# Reading a minibinder interface on an LppA-like lipoprotein

The starting design is a 94-residue minibinder that lays its β-sheet across the sheet of its target, an LppA-like lipoprotein from Microcella. Aromatic side chains fill the middle of the interface, and the binder's third strand makes backbone hydrogen bonds along one edge.

Target: MTALRARSSLLAVVATTALLASGCSITPVTDVTDQEARDRFIALVDAAEDAAGGTWEVQDDPSPRECTIPLWVAGTRIPALRTGPAPHGDVADVTARMEAHFEESGLTVTVSDVGDVVEVRGESRAGELLLFRVSETAMTLSGESECRPA

Starting design: MDEKIKSIFEKALEFLKEKGPSDDDQVFITLYESDGSNKYYVDAFFYDSDGKAKGYSFELSSDDVSYTSKSSYELKKMYESDGRYSLEIAKKKQ

Predicted structure:
């Protein structure tokens, strides 16, 4: 019999971690340069396009957006807006592939159905958001980077 | 759904009609609230008659929006979290 039940200290550590995790929304800024944060987000978008396949296009080329870092620090975040072709193969197959890809990238993943469109939503602890949507006729990606000091 | 948020979605749809989607096109809109500035950033995709997706990005001010608007479209909430709202805008029924 494996004696795992004598680990009360592990439960205390888990509880402490859970409390910290519940407060994670208050610390969006990572310890990197603005260029590194932007490059990380664009790399996430590009990698998602690669995982989905096909040739993707930047749509409307949206400008950086205003945001606020806690304690009144003005910041900016970078949006993405991309369109891709009809998926190669079944919608279910590309959906499962993107879900796995987001998980491997360290994102928290939610999958939703809306009509004939499936959405795979990925969020990072830093506040990055990716919304992948797929139908039989097209794929889209949108989202925002973390908020960075202006 | 909050009446303010519904009014912002209706204004976004009005703006998008000038971009070329027909009343028959399926449209997806994501709103991003800007802290402390009454701005909403809008990401929209619509599927044209050929099934291709087109995307648009713009901003709206809540100061320019009536809070008493009624939707002429079938709205389905996809998600709502932390100042981010996403809706599917279904085809308008005749």
């Amino acid at each position: 019999m494996t004696a795992l039940r004598a680990r009360s200290s592990l439960l205390a550590v888990v509880a402490t971690t859970a409390l910290l995790a519940s407060g994670c929304s208050i610390t969006p800024v990572t310890d990197v340069t603005d260029q590194e944060a932007r490059d990380r987000f664009i790399a996430l978008v590009d990698a998602a396009e690669d995982a989905a396949g096909g040739t993707w296009e930047v749509q409307d080329d949206p400008s950086p957006r205003e945001c606020t870092i806690p304690l009144w620090v003005a910041g900016t975040r970078i949006p993405a807006l991309r369109t891709g072709p009809a998926p190669h193969g079944d919608v279910a197959d590309v959906t499962a592939r993107m879900e796995a890809h987001f998980e491997e990238s360290g994102l928290t993943v939610t999958v939703s159905d809306v009509g004939d469109v499936v959405e795979v939503r990925g969020e990072s602890r830093a506040g990055e958001l990716l919304l992948f949507r797929v139908s039989e006729t097209a794929m889209t990606l949108s989202g925002e980077s973390e908020c960075r000091p202006a | 759904m909050d009446e303010k948020i519904k009014s912002i979605f209706e204004k976004a749809l009005e703006f998008l009609k000038e971009k070329g989607p027909s009343d028959d096109d399926q449209v997806f809109i994501t709103l991003y609230e800007s802290d402390g500035s009454n701005k909403y950033y809008v990401d929209a995709f619509f599927y044209d008659s050929d099934g291709k997706a087109k995307g648009y990005s713009f901003e709206l001010s809540s100061d320019d929006v009536s809070y008493t608007s009624k939707s002429s479209y079938e709205l389905k909430k996809m998600y709502e979290s932390d100042g981010r709202y996403s809706l599917e805008i279904a085809k308008k029924k005749q």

All structures and outcomes here are computed predictions, not measurements. Mutations always lie in the binder, and each mutant is compared with the parent, the best design so far.

## The aromatic face

Problem: F45 rests on target L81, T83, T140 and S142, and A53 on T83. What does F45→Y + A53→Y do?

Solution: The mutant is a much poorer predicted binder. Y45 hydrogen-bonds to target S142 and Y53 reaches A138 and T140, but binder F28 and Y47 lose contacts, suggesting crowding.

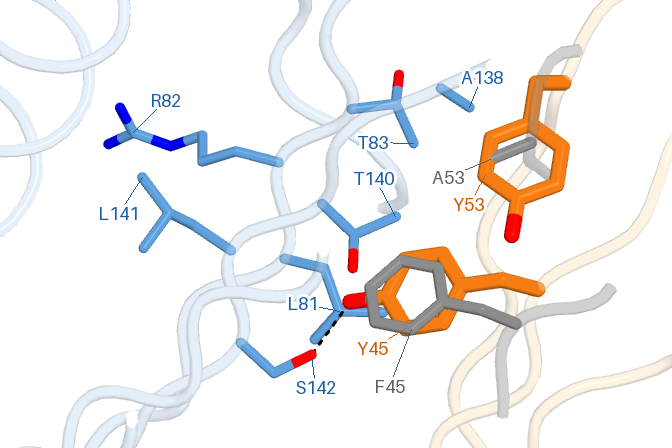
F45→Y + A53→Y near target L81, T83 and T140, with old side chains gray, new ones orange and target residues blue. In every panel, a dashed line is a polar contact in that particular model; the text counts only contacts that most of the models share.

Problem: Y47 lies against target A138 and A53 against T83, while Y56 only grazes D60 and L81. How does Y47→F + A53→V + Y56→W fare?

Solution: Weaker binding is expected. F47 and V53 add packing on target T140, and W56 gains nothing. Binder G55 loses its backbone bond to target Q59, so extra bulk may disturb that edge.

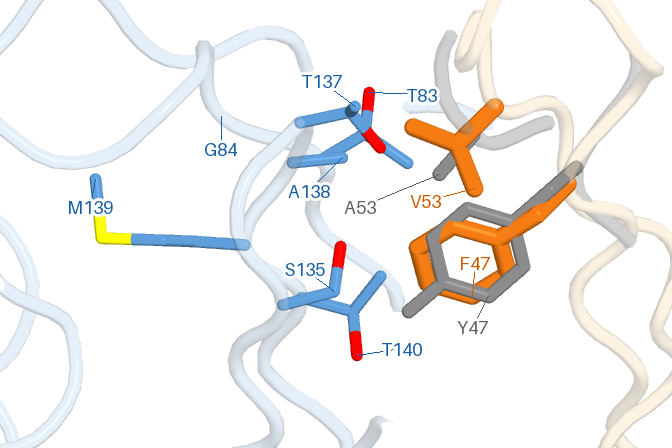
Y47→F + A53→V beside target T83, A138 and T140.

Problem: F28 covers target V114, V117 and R133, K39 pairs with E66, and S37 has no steady partner. What follows from F28→W + S37→N + K39→M?

Solution: This is a far poorer predicted binder. W28 leaves target V114 and R133 for S135 and T140, and M39 cannot form the salt bridge. Either change could be responsible.

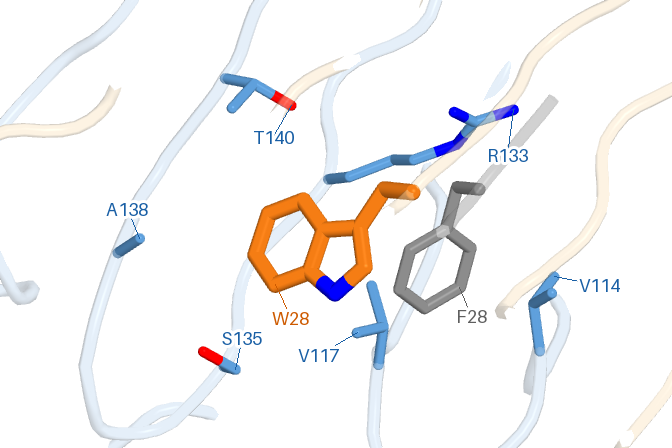
F28→W among target V114, V117, R133 and S135.

## The periphery and the first two strands

Problem: Neither A12, in the binder's helix, nor S66, in one of its loops, steadily touches the target. Does A12→V + S66→E matter?

Solution: The mutant is expected to be a weaker binder. Both positions stay out of contact, yet the pose shifts and hydrogen bonds to target T137 and G127 disappear. Direct contacts do not explain this.

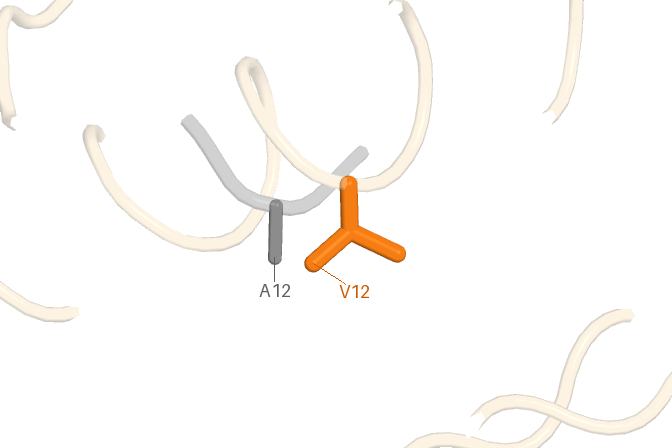
A12→V, with no target residue close enough to draw.

Problem: F28 sits on target V114, V117 and R133. Y41 lies along R65 and bonds to the E66 backbone, while R84 engages G127, L129 and E144. What about F28→I + Y41→E + R84→A?

Solution: Predicted binding is much weaker, and the binder cannot be placed reliably. Altering such widely spaced contacts together probably removes too much support.

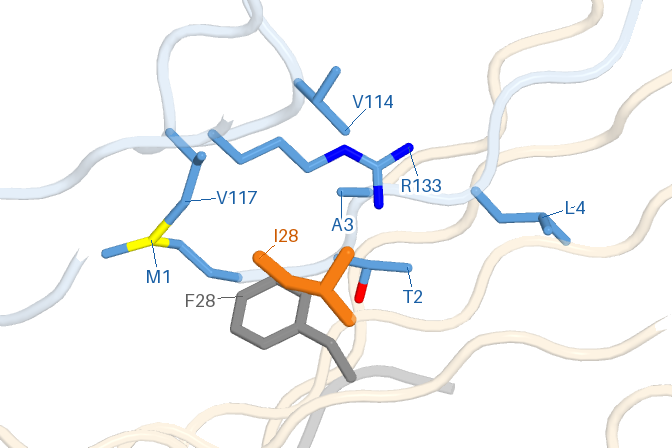
F28→I with target V114, V117, R133 and the N-terminal residues M1 to L4.

Problem: Q26 brushes target D116 and V117, and F45 occupies the L81, T83, T140 and S142 patch. What does Q26→R + F45→Y yield?

Solution: It yields a poorer predicted binder. R26 forms a salt bridge with target D116, and Y45 bonds to the R82 and L141 backbones. Binder F28 again leaves target R133, so fitting the hydroxyl may displace neighbours.

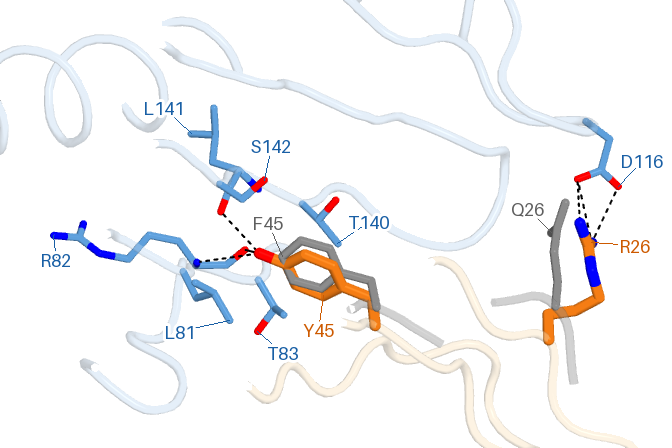
Q26→R + F45→Y near target D116, L81, R82 and L141.

Problem: Y41 contacts target R65 and E66, and F45 the patch around L81. How does Y41→M + F45→Y compare?

Solution: A far weaker binder is expected, with no dependable pose. Methionine lacks Y41's ring and hydroxyl, which may compound a poor fit at 45, though Y45 is never tested alone.

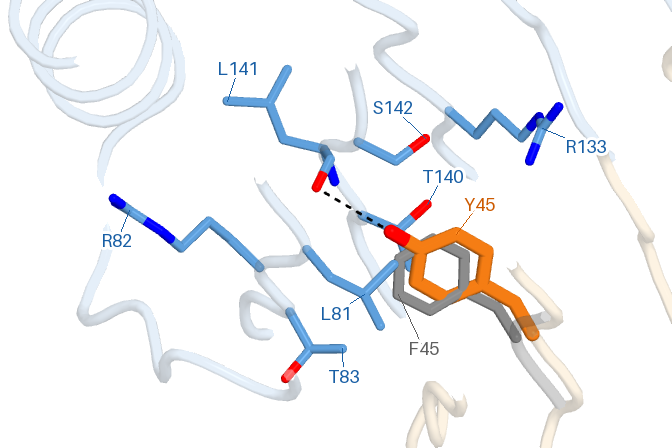
F45→Y beside target L81, T83, T140 and S142.

## Strand 3 and the neighbouring sheet

Problem: The G55 and S57 backbones bond to target Q59 and D60, and S57 also contacts P62 and hydrogen-bonds to R65. What does G55→A + S57→M change?

Solution: The result is a much poorer predicted binder. A55 meets target L81, and M57 meets D61, P79 and L81, but the hydrogen bonds vanish. Larger side chains probably hold the strand away.

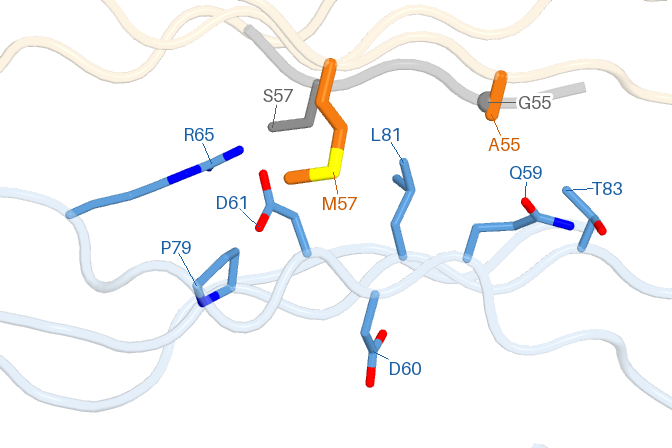
G55→A + S57→M near target Q59, D60, R65 and L81.

Problem: F28 and M78 share target V114, M78 also touches E119, and S34 skims E66. What comes of F28→D + S34→H + M78→D?

Solution: The mutant should be a weaker binder, by prediction. H34 bonds to target E144 and the E66 backbone, but both aspartates lose their packing. Short, charged groups likely suit the valine patch poorly.

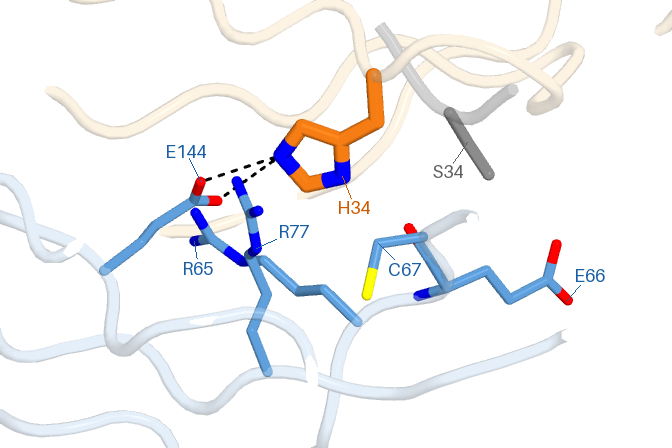
S34→H beside target R65, E66, C67 and E144.

Problem: Along strand 2, K39 meets target E66, Y41 meets R65 and E66, and F45 covers the L81 patch. What is the effect of K39→N + Y41→N + F45→T?

Solution: Expect a much weaker binder. N39 loses the salt bridge, N41 keeps only target R65, and T45 only T140. These shorter side chains apparently cannot reach their former partners.

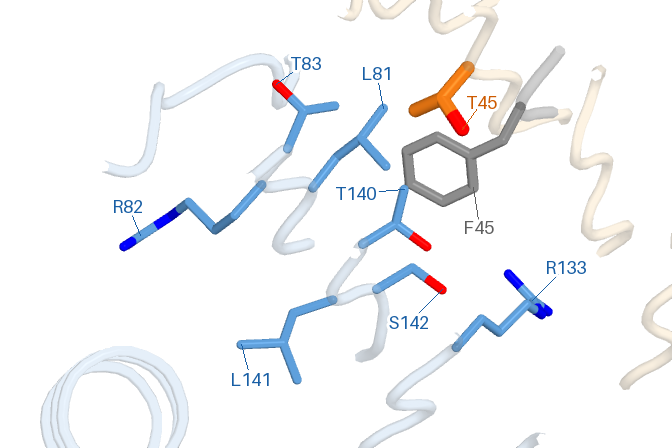
F45→T facing target L81, T83, T140 and S142.

Problem: V42 hardly touches target R65, and the G51 backbone bonds to T137. How does V42→Q + G51→S turn out?

Solution: It is a far poorer predicted binder. Q42 adds nothing, and backbone bonds to target T137 and Q59 are lost. Glycine may permit a backbone shape that serine resists, although Q42 could also disturb the fold.

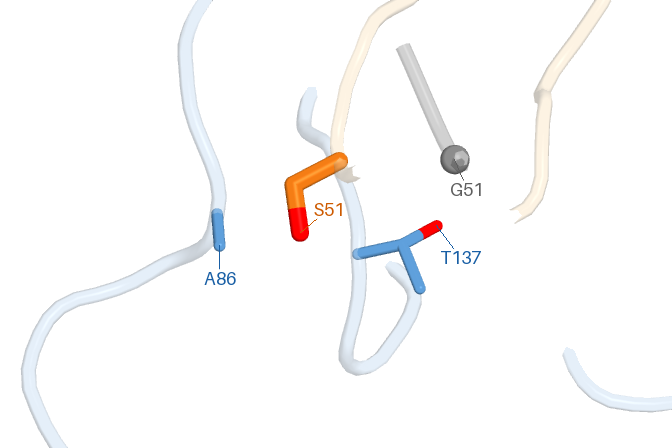
G51→S near target T137 and A86.

## Loops and outer strands

Problem: Y32 rests on target L129 and E144, D35 on T68, and G55 bonds to Q59. What happens with Y32→W + D35→S + G55→A?

Solution: Much weaker binding is predicted. W32 adds target L131, S35 loosens from T68, and A55 presses on Q59 and L81. The pose shifts and strand 3 loses its hydrogen bonds, again suggesting little room at 55.

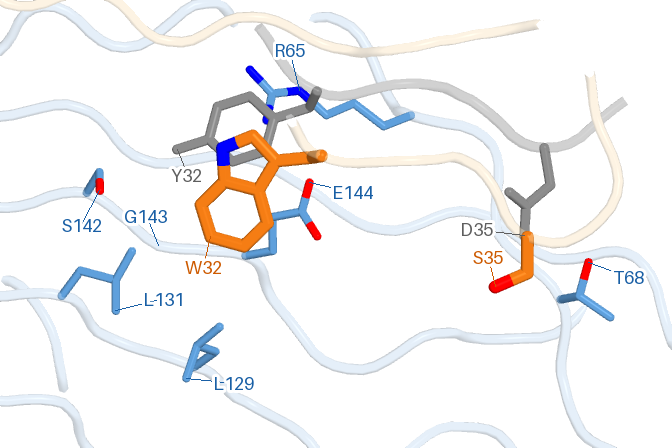
Y32→W + D35→S near target L129, L131, E144 and T68.

Problem: Y47 touches target A138, S57 bonds to D60 and R65, and R84 to G127 and E144. Where does Y47→K + S57→G + R84→Q stand?

Solution: This mutant is expected to be a far weaker binder. K47 bonds to target T137, but G57 and Q84 barely reach the target and the pose moves. Losing polar anchors on both flanks is a plausible cause.

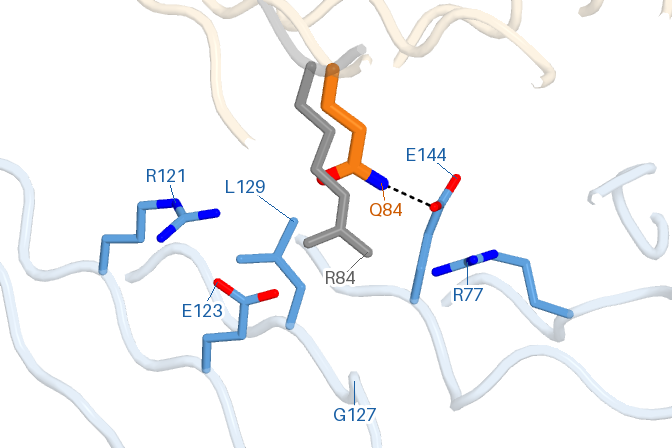
R84→Q near target R121, G127, L129 and E144.

Problem: S34 skims target E66, D35 touches T68, and S57 bonds to D60 and R65. What does S34→L + D35→I + S57→T produce?

Solution: It produces a much poorer predicted binder. L34 and I35 settle on target E66 and C67, while T57 loses serine's hydrogen bonds despite keeping a hydroxyl. Its extra methyl may not fit.

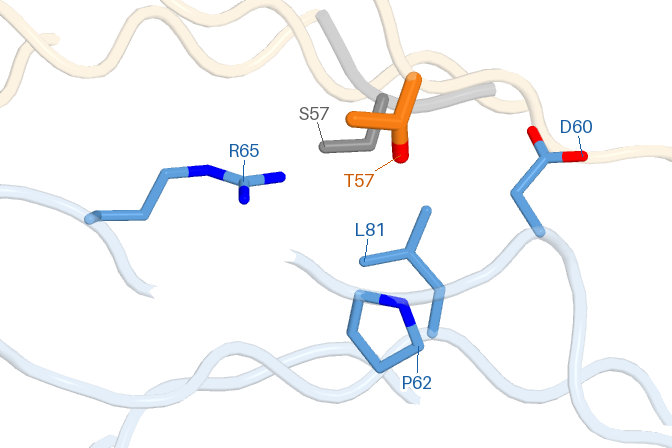
S57→T beside target D60, P62, R65 and L81.

Problem: Y41 contacts target R65 and E66, M78 touches V114 and E119, and S86 bonds to R133. How does Y41→A + M78→W + S86→D perform?

Solution: The expected outcome is a far weaker binder. D86 forms a salt bridge with target R133 but sits near acidic E119. A41 loses the E66 bond, W78 loses contact and the pose shifts, probably outweighing the new charge pair.

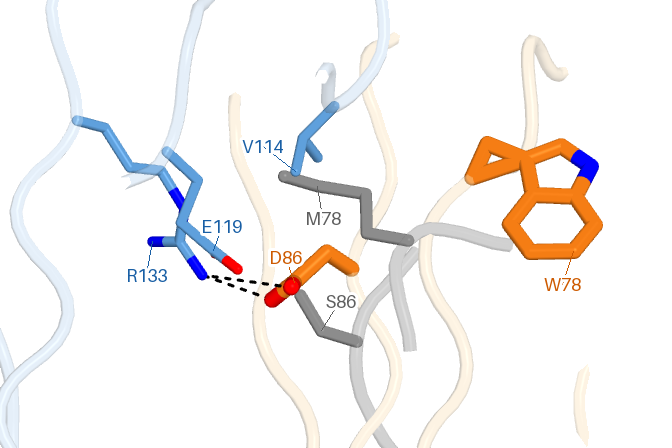
M78→W + S86→D near target V114, E119 and R133.

Problem: P21 has no steady target contact, D35 touches target T68, and E88 lies on V114. What results from P21→L + D35→S + E88→A?

Solution: This is a better predicted binder and becomes the parent. L21 stays clear, S35 grazes target T68, and A88 keeps V114. Binder Q26 and K76 gain bonds to the target backbone at V114 and D113, though the Q59 bond goes. Removing acids near an acidic surface may help, but no mutation is isolated.

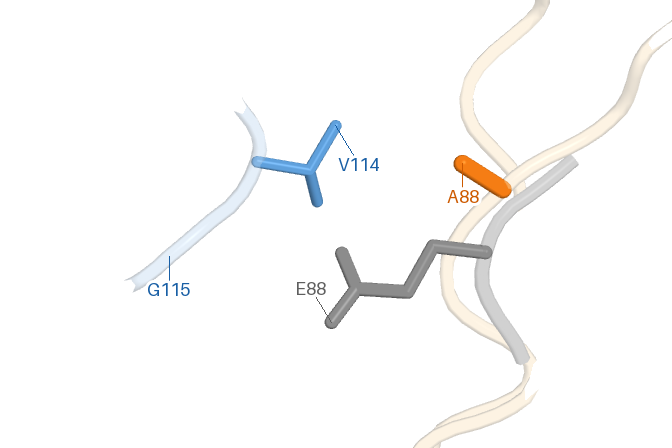
E88→A beside target V114 and G115.

Problem: In this parent, G55 lightly touches target Q59, D60, L81 and T83, while Y79 rests on R121 and bonds to E123. What does G55→D + Y79→D do?

Solution: The mutant is a much poorer predicted binder, so the parent stays. D55 pushes against target Q59 and L81, and D79 scarcely reaches R121. Crowding at 55 and the missing ring at 79 may both contribute.

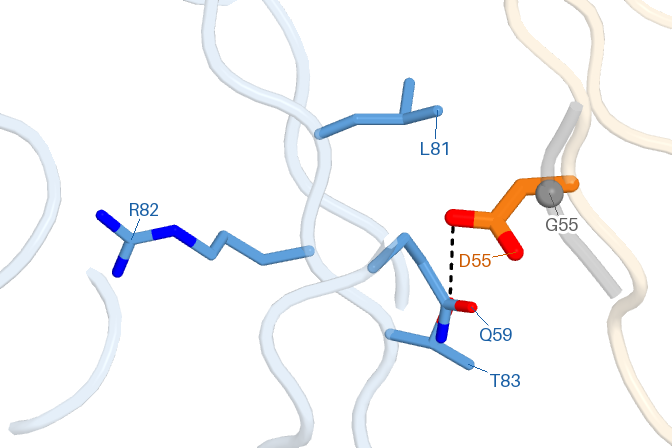
G55→D near target Q59, L81 and T83.

Problem: Y47 lies on target A138, and S86 hydrogen-bonds to R133. How does Y47→F + S86→E compare with the parent?

Solution: A stronger binder is expected, and both mutations are kept. F47 adds packing on target V117 and S135. E86, although near E119, forms salt bridges with both R121 and R133, probably reaching further than aspartate did. F47 also appeared in a poorer mutant, so its own contribution is uncertain.

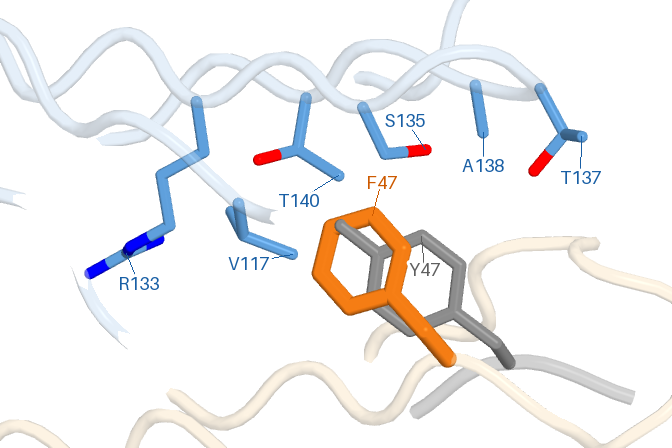
Y47→F among target V117, S135 and A138.

## What this target wants

The best design overall carries P21→L + D35→S + Y47→F + S86→E + E88→A. It is a much better predicted binder than the starting design, with a confidently modelled interface.

Final design: MDEKIKSIFEKALEFLKEKGLSDDDQVFITLYESSGSNKYYVDAFFFDSDGKAKGYSFELSSDDVSYTSKSSYELKKMYESDGRYELAIAKKKQ

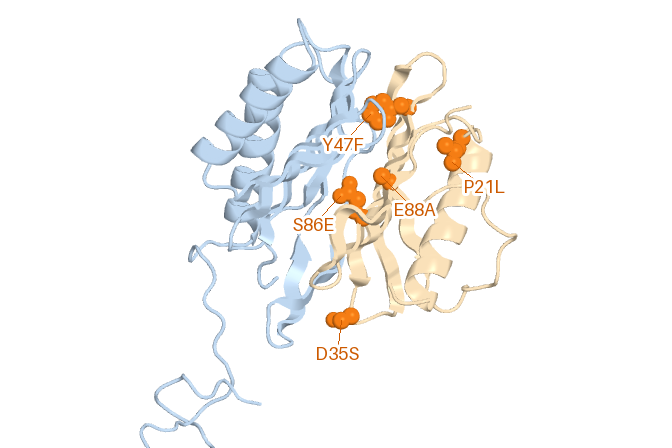
The final complex, with the target pale blue, the binder pale orange and side chains that differ from the start as orange spheres.

The predictions favor an aromatic centre: binder F28 on target V114, V117 and R133, F45 on the L81 patch, and F47 near A138. Around it, they favor binder Y41 against target R65 and E66, Y32 on L129, M78 on V114, and Y79 by R121. Along strand 3, they favor keeping G51, G55 and S57, probably because these let the backbone lie close.

Charges appear most useful where they meet a partner, as binder D43 does with target R65, R84 with E123 and E144, and E86 with R121 and R133. The best design has small, neutral residues at 35 and 88.

The predictions disfavor mutants that add bulk along strand 3, put tyrosine at 45, or replace interface rings with short polar groups. Because mutations always come in combination, each positional preference remains an inference, and a new contact alone is no guarantee of stronger predicted binding.